# Substitutions in a nanobody against phosphoribosyl-ATP pyrophosphatase

The target was a bacterial phosphoribosyl-ATP pyrophosphatase.

Target sequence: MDTIKKLFATIKQRQKYRPKESYTAELFKKGTDEITKKIGEEAIEVIIAGKNKDKEEITYEMADLWYHCLVLLAHSDITPEDIYGELEKRFK

Starting nanobody, numbered sequentially along the chain: QLQLVESGGGLVQAGGSMRLSCAASGSIKYISMGWHRQAPGKQRELVAAITKRGTNYDDSVKGRFTISRDNTKNTVYLQMNSLKVEDTAVYYCARWDPFLSSASYWGQGTQVTVSS

Predicted structure:
Amino acid sequence: MDTIKKLFATIKQRQKYRPKESYTAELFKKGTDEITKKIGEEAIEVIIAGKNKDKEEITYEMADLWYHCLVLLAHSDITPEDIYGELEKRFK
Amino acid sequence: QLQLVESGGGLVQAGGSMRLSCAASGSIKYISMGWHRQAPGKQRELVAAITKRGTNYDDSVKGRFTISRDNTKNTVYLQMNSLKVEDTAVYYCARWDPFLSSASYWGQGTQVTVSS
Repeated sequence: MDTIKKLFATIKQRQKYRPKESYTAELFKKGTDEITKKIGEEAIEVIIAGKNKDKEEITYEMADLWYHCLVLLAHSDITPEDIYGELEKRFK
Repeated sequence: QLQLVESGGGLVQAGGSMRLSCAASGSIKYISMGWHRQAPGKQRELVAAITKRGTNYDDSVKGRFTISRDNTKNTVYLQMNSLKVEDTAVYYCARWDPFLSSASYWGQGTQVTVSS
């Protein structure tokens, strides 16, 4: 919980301040097409890690995927809390 | 906790070469690593990084420095060639996050002094 919130806050800071030579800022500059392309690339790495059944690799690649998903949320003015709310509805 | 220990620094004449090593206490197979340096009176700056997508270098060292890794030894290297006096600095190894442009788990550093 706190880690995802901290990461998202950092991503929002990169979106707001657009520091030079920042990968995150460059993603926001290129916009939705590049952000979604990176999500697809990382999802493939997660698939490979899952097929390898390697816990360390799965954890690493899943974290990379989550990072890019959070960038898309920030770009779309959506928060992790919005996602938690959607998931909570599925238990009702 | 990942612990990093740099070695290989020292005194070298301009035009010379030196190889730095960074020994990690655990696996570095899946993480990105970087070398930073801090010259007297200056801020610590990224010199070279090695990520799953390849290597990156500060413009001031391109063609002269090479970052590499040996995952079986959990070690990262910095080969420094054609050294210049302006390369004089304390060199630090760290885990590198290419997405946030941030470093963590800093080593203690190793001094490189280039004399003319």

All structures and binding effects were computed rather than measured, and may be mistaken.

1. Lys52Asn replaced a CDR2 lysine that formed salt bridges with the target's Glu42, Glu61 and Asp64. Set against the starting design, its parent, the variant was predicted to be a weaker binder. Asn52 hydrogen-bonded to target Tyr60, but the salt bridges disappeared, as did the packing of binder Ile31 against Tyr60. A short, neutral amide probably could not replace a positive charge among these acidic residues.

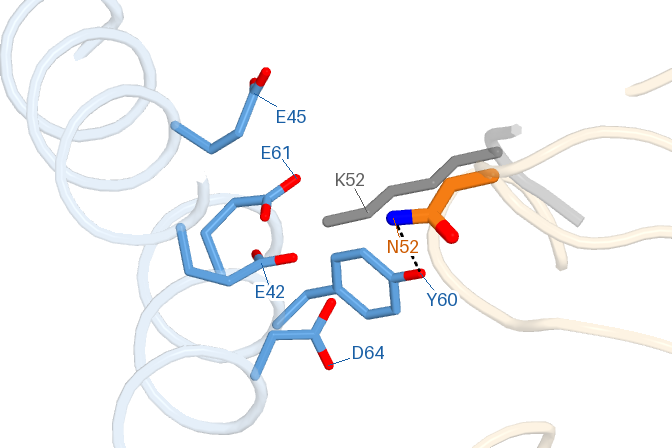
Lys52Asn, with the old side chain in gray, the new one in orange, and target Glu42, Glu45, Tyr60, Glu61 and Asp64 in blue. In every panel, a dashed line is a polar contact in that particular model; a bond that most other predictions lack is treated as absent in the text.

2. Ile31Phe/Phe99Ile changed two loops. In CDR1, Ile31 lay against target Tyr60. In CDR3, Phe99 nestled among target Tyr23, Asp64, Tyr67 and His68, its backbone hydrogen-bonded to Thr24. The modelled interface bound far worse than the parent's. The variant could not be placed reliably on the target, so no contacts explained the loss, and neither substitution could be singled out.

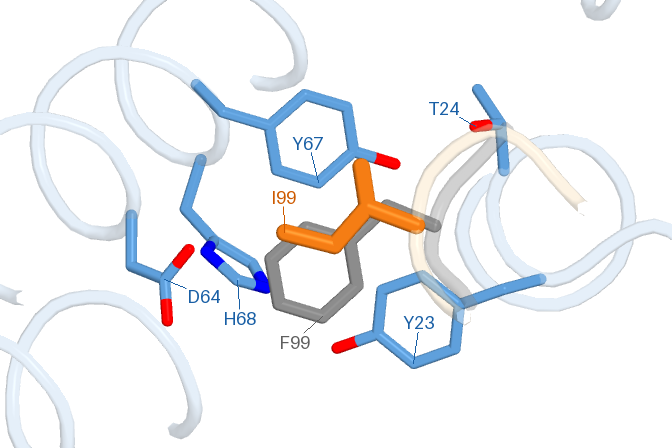
Phe99Ile with target Tyr23, Thr24, Asp64, Tyr67 and His68.

3. Ser32Leu enlarged a CDR1 residue that only grazed target Tyr60. The predicted grip on the target loosened sharply, and no dependable binding arrangement emerged. A branched, hydrophobic side chain may have disturbed the neighboring loops.

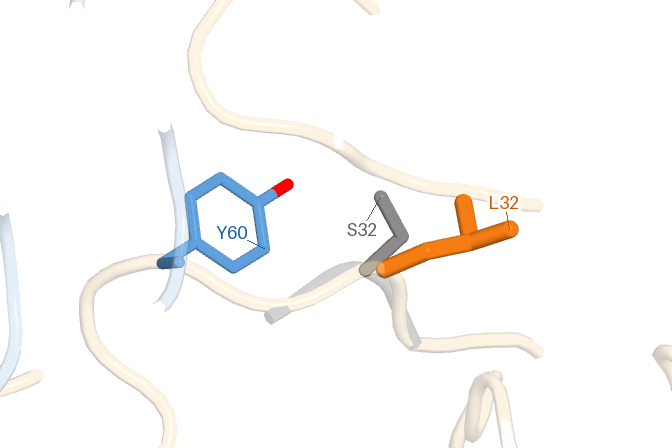
Ser32Leu laid onto the parent's pose, with target Tyr60.

4. Lys52Phe/Leu100Gln replaced the lysine that paired with target Glu42, Glu61 and Asp64, along with a CDR3 leucine that touched target Leu7 and hydrogen-bonded through its backbone to Arg14. The variant was computed to be a far weaker binder than the parent, with an uncertain position on the target. Losing the charge, the hydrophobic contact or both could have been responsible.

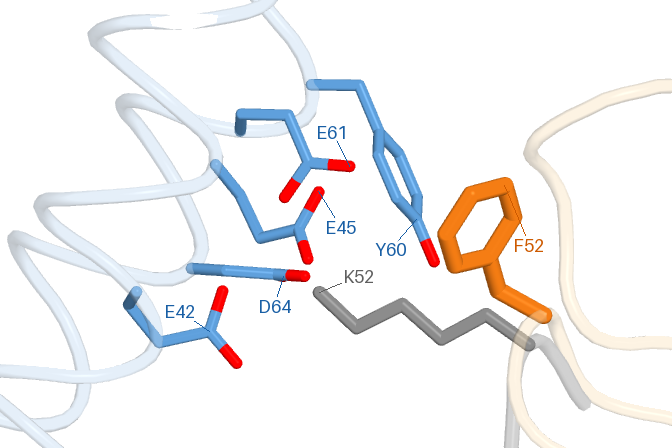
Lys52Phe laid onto the parent's pose, with target Glu42, Glu45, Tyr60, Glu61 and Asp64.

5. Phe99Leu/Leu100Ser shrank adjacent CDR3 residues, the first seated among target Tyr23, Asp64, Tyr67 and His68, the second against Leu7. The interface was predicted to bind much worse. No trustworthy complex resulted, but the smaller side chains plausibly buried too little surface to anchor the loop.

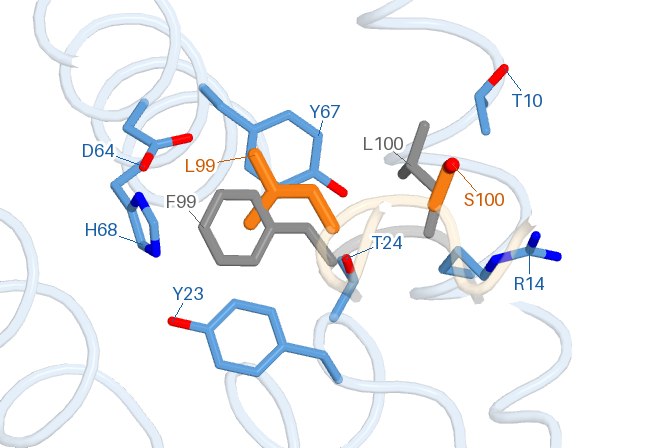
Phe99Leu/Leu100Ser with target Thr10, Arg14, Tyr23, Asp64, Tyr67 and His68.

6. Phe99Asp put a short acid in place of the ring that contacted target Tyr23, Asp64, Tyr67 and His68. The modelled grip neither tightened nor loosened appreciably, and the parent was kept. Asp99 still touched both tyrosines and made backbone hydrogen bonds with target Thr24 and Tyr67, while binder Ser101 bonded to the backbone of target Glu21 and Tyr23. These bonds may have offset repulsion from Asp64 and the loss of some CDR1 contacts with target Tyr60.

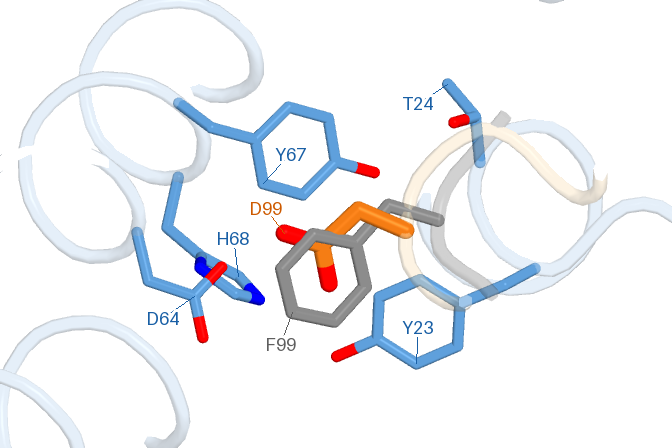
Phe99Asp with target Tyr23, Thr24, Asp64, Tyr67 and His68.

7. Pro98Trp/Phe99Lys altered a CDR3 proline that brushed target Tyr23 and the phenylalanine in the aromatic pocket beside target Asp64. The variant was a weaker predicted binder than the parent. Trp98 leaned on Tyr23 and Lys99 formed a salt bridge with Asp64, but contact with target His68 was lost, as was the backbone bond from binder Tyr30 to target Tyr60. Either the lost packing or the removal of a loop-stiffening proline might have outweighed the new charge pair.

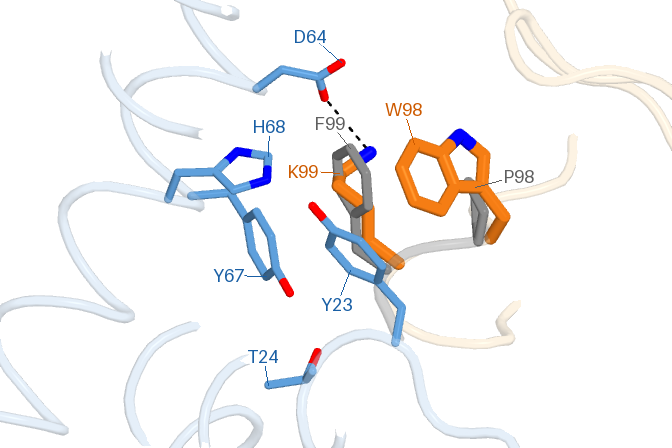
Pro98Trp/Phe99Lys with target Tyr23, Thr24, Asp64, Tyr67 and His68.

8. Tyr30His/Phe99Met changed the pocket phenylalanine together with a CDR1 tyrosine that hydrogen-bonded to target Asp54 and lay across Glu56, Glu57 and Tyr60. The computed interface bound far worse, and its geometry was left unresolved. Both loops may have lost packing, though their shares in the result could not be separated.

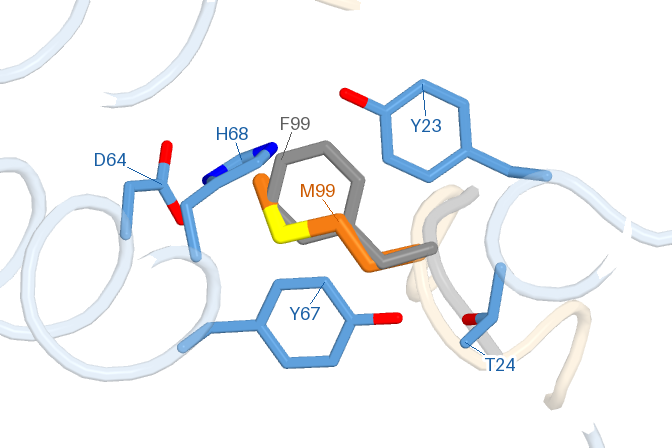
Phe99Met with target Tyr23, Thr24, Asp64, Tyr67 and His68.

9. Phe99Arg placed a long, positive side chain where the ring had met target Tyr23, Asp64, Tyr67 and His68. The predicted grip tightened, and this variant became the parent. Arg99 kept that packing and the backbone bond to target Thr24, adding a hydrogen bond to Tyr23 and salt bridges with Glu42 and Asp64. Binder Lys52 gave up its own bridge to Asp64, and binder Tyr30 its backbone bond to target Tyr60. Arginine's flat, charged guanidinium group probably suited a pocket that was both aromatic and acidic.

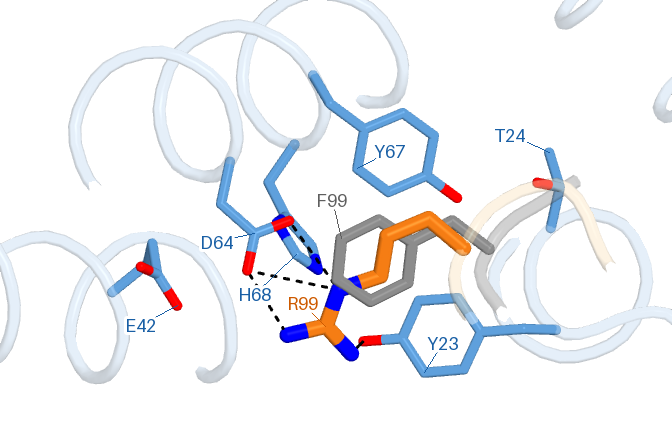
Phe99Arg with target Tyr23, Thr24, Glu42, Asp64, Tyr67 and His68.

10. Ser101Thr added a methyl group to a CDR3 serine that hydrogen-bonded to the backbone of target Glu21. Against the new parent, the variant was predicted to be a much weaker binder. It had no reliable placement from which to explain so large an effect, although branching near the backbone may have strained the loop.

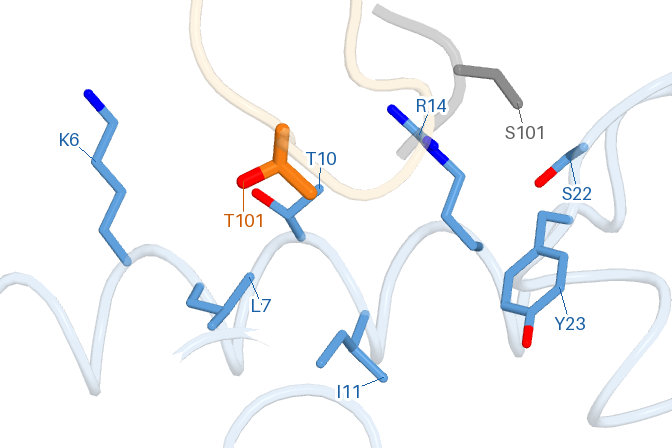
Ser101Thr laid onto the parent's pose, with target residues including Leu7, Thr10, Arg14, Ser22 and Tyr23.

11. Ser32Gly/Arg53Glu trimmed the serine beside target Tyr60 and reversed a charge in CDR2. Arg53 had paired with target Glu42 at the start, but in this parent it only skimmed Glu41. The modelled interface bound better, and both substitutions were carried forward. Gly32 still hardly reached Tyr60, and Glu53 made no lasting contact. Binder Lys52 regained its bridge to target Asp64, while Arg99 lost its hydrogen bond to target Tyr23. These contacts did not clearly explain the gain. One possibility was a better charge match with target Lys38, which had been near Arg53 in the starting design.

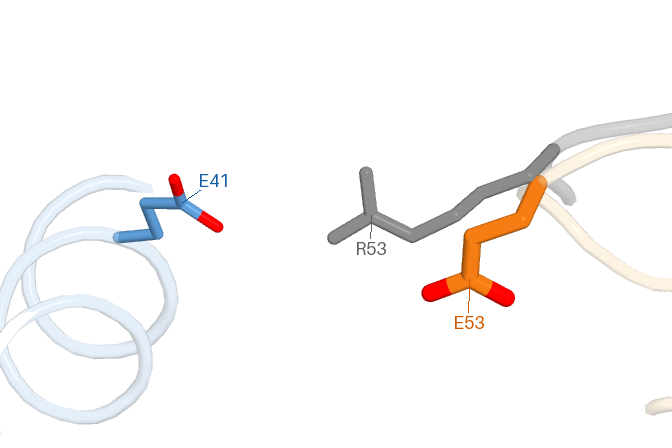
Arg53Glu with target Glu41.

12. Ser101Glu put a longer, acidic residue in place of the serine bonded to the backbone of target Glu21. The computed grip tightened, making this variant the parent. Glu101 formed a salt bridge with target Arg14, rested against Ser22 and hydrogen-bonded to the backbone of Tyr23. Reaching a complementary charge probably outweighed the contacts lost elsewhere, between binder Ser27 and target Glu56 and between binder Leu100 and target Thr10.

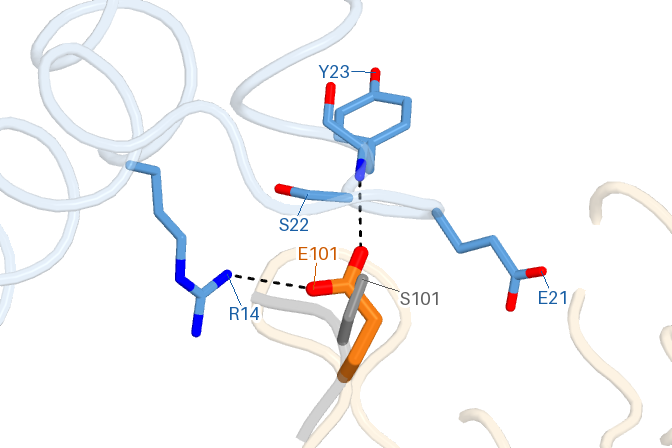
Ser101Glu with target Arg14, Glu21, Ser22 and Tyr23.

13. Pro98Gly removed a CDR3 ring that made only glancing contact with target Tyr23 and Tyr60. The variant was predicted to be a roughly equivalent binder, and the parent stayed. Gly98 remained at the fringe of Tyr23, and binder Tyr30 gained a hydrogen bond to target Glu57. The proline's rigidity appeared dispensable in this background.

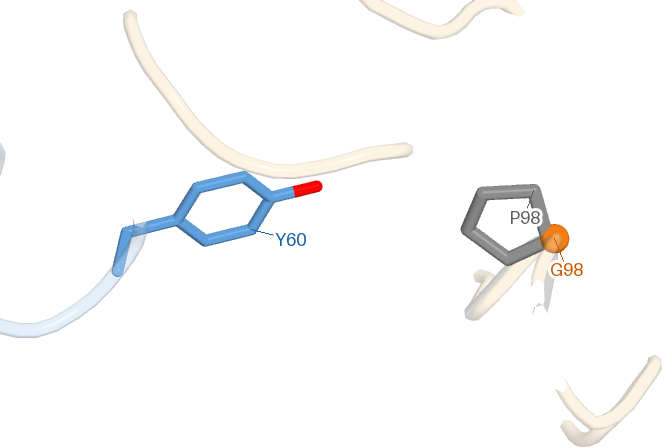
Pro98Gly with target Tyr60.

14. Tyr30Gly/Gly32Arg removed the CDR1 ring that covered target Asp54, Glu57 and Tyr60, and enlarged the glycine at the edge of Tyr60. The predicted interface bound far worse. Arg32 packed and hydrogen-bonded with Tyr60 and bridged to target Asp64, but Gly30 touched almost nothing, and binder Lys52 switched from target Glu42 to Glu45. The new contacts may have failed to make up for the tyrosine, or bulk at position 32 may itself have been costly, as Ser32Leu had suggested.

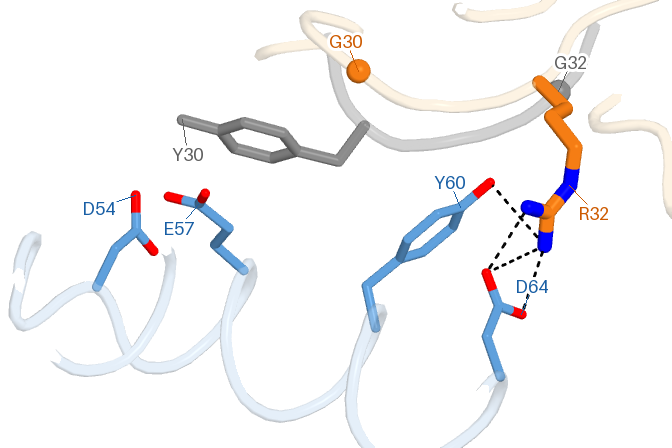
Tyr30Gly/Gly32Arg with target Asp54, Glu57, Tyr60 and Asp64.

15. Ser27Arg/Arg99Lys changed a CDR1 serine that scarcely met target Glu56 and the pocket arginine paired with target Asp64. The modelled grip loosened. Yet Arg27 formed salt bridges with target Asp54 and Glu56, and Lys99 retained both the pocket packing and the Asp64 bridge, so the contacts offered no clear cause. Lysine may have fitted the aromatic walls less well than arginine, but it was never tested alone.

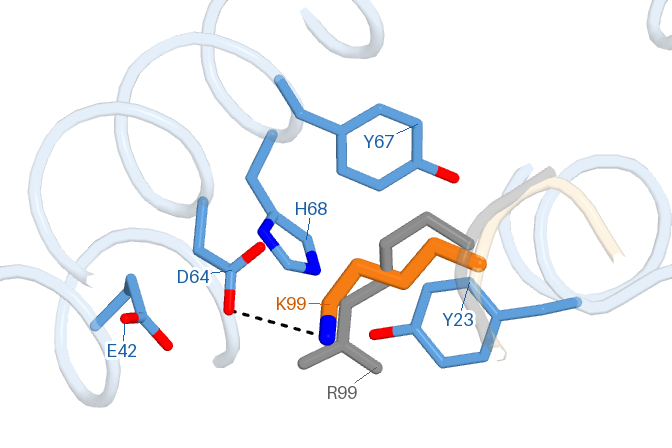
Arg99Lys with target Tyr23, Glu42, Asp64, Tyr67 and His68.

16. Arg99Tyr put an aromatic ring where arginine had contacted target Tyr23, Tyr67 and His68 and paired with Asp64. The variant was computed to be a far weaker binder than the parent. Tyr99 preserved the packing but offered Asp64 a hydrogen bond instead of a salt bridge. Together with Phe99Arg, this suggested that the pocket preferred a charged planar group to a neutral ring.

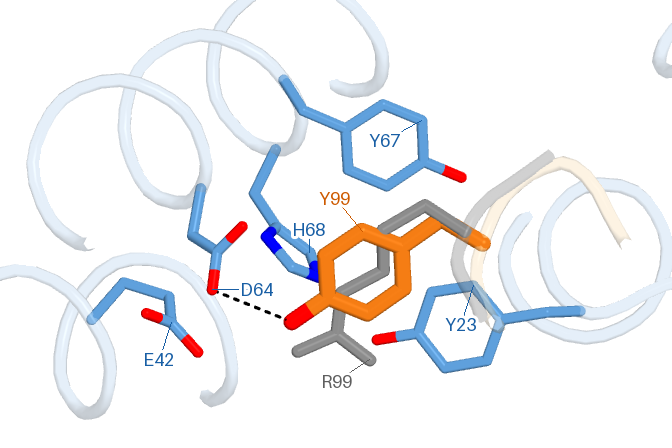
Arg99Tyr with target Tyr23, Glu42, Asp64, Tyr67 and His68.

17. Lys52Tyr replaced the CDR2 lysine, which in this parent bridged target Glu42 and Glu61. The interface was predicted to bind worse. Tyr52 only brushed target Glu45, Glu57 and Glu61, although binder Ser27 and Leu100 recovered their contacts with target Glu56 and Thr10, respectively. As with Lys52Asn, the likely cost was the missing positive charge.

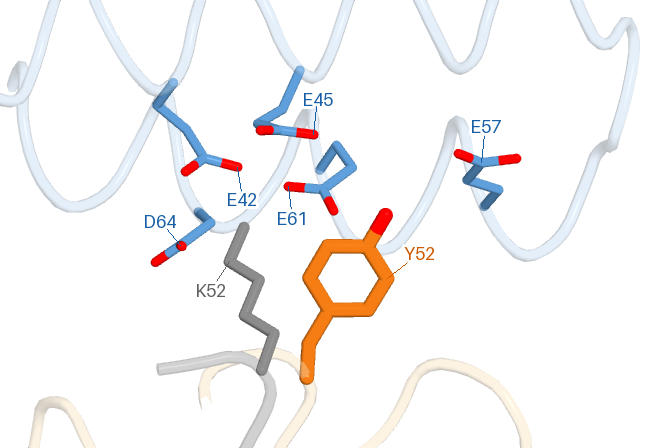
Lys52Tyr with target Glu42, Glu45, Glu57, Glu61 and Asp64.

The best design was variant 12, carrying Ser32Gly/Arg53Glu/Phe99Arg/Ser101Glu. It was predicted to bind far better than the starting nanobody, and its interface was modelled with confidence.

Final sequence: QLQLVESGGGLVQAGGSMRLSCAASGSIKYIGMGWHRQAPGKQRELVAAITKEGTNYDDSVKGRFTISRDNTKNTVYLQMNSLKVEDTAVYYCARWDPRLESASYWGQGTQVTVSS

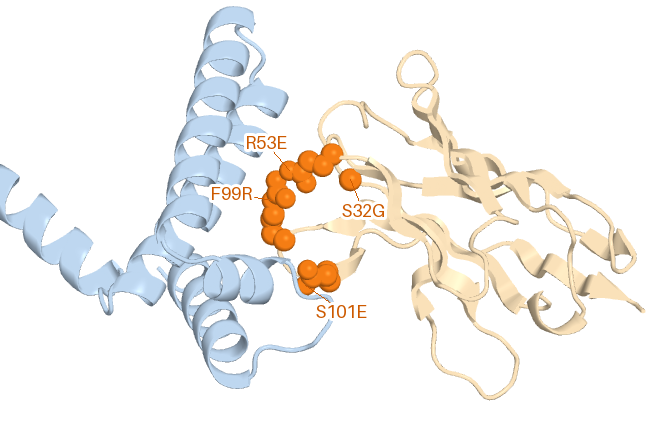
The final complex, with the target in pale blue, the binder in pale orange and the side chains that differ from the start as orange spheres.

The predictions favored a binder that matched the target's local charges while keeping its packing. Lysine at position 52 met target Glu42 and Glu61, arginine at 99 filled the pocket of target Tyr23, Tyr67 and His68 while pairing with Asp64, and glutamate at 101 reached target Arg14. Binder Tyr30 and Ile31 supplied aromatic and aliphatic packing around target Tyr60, and Leu100 covered target Leu7, although none of these was changed alone. Glycine at 32 and glutamate at 53 were favored as a pair despite making little direct contact, and position 98 accepted proline or glycine.

The predictions argued against neutral residues at 52, leucine at 32, threonine at 101 and exchanging Arg99 for tyrosine. They also disfavored variants that gave up Tyr30 or Arg99, even when new salt bridges formed elsewhere.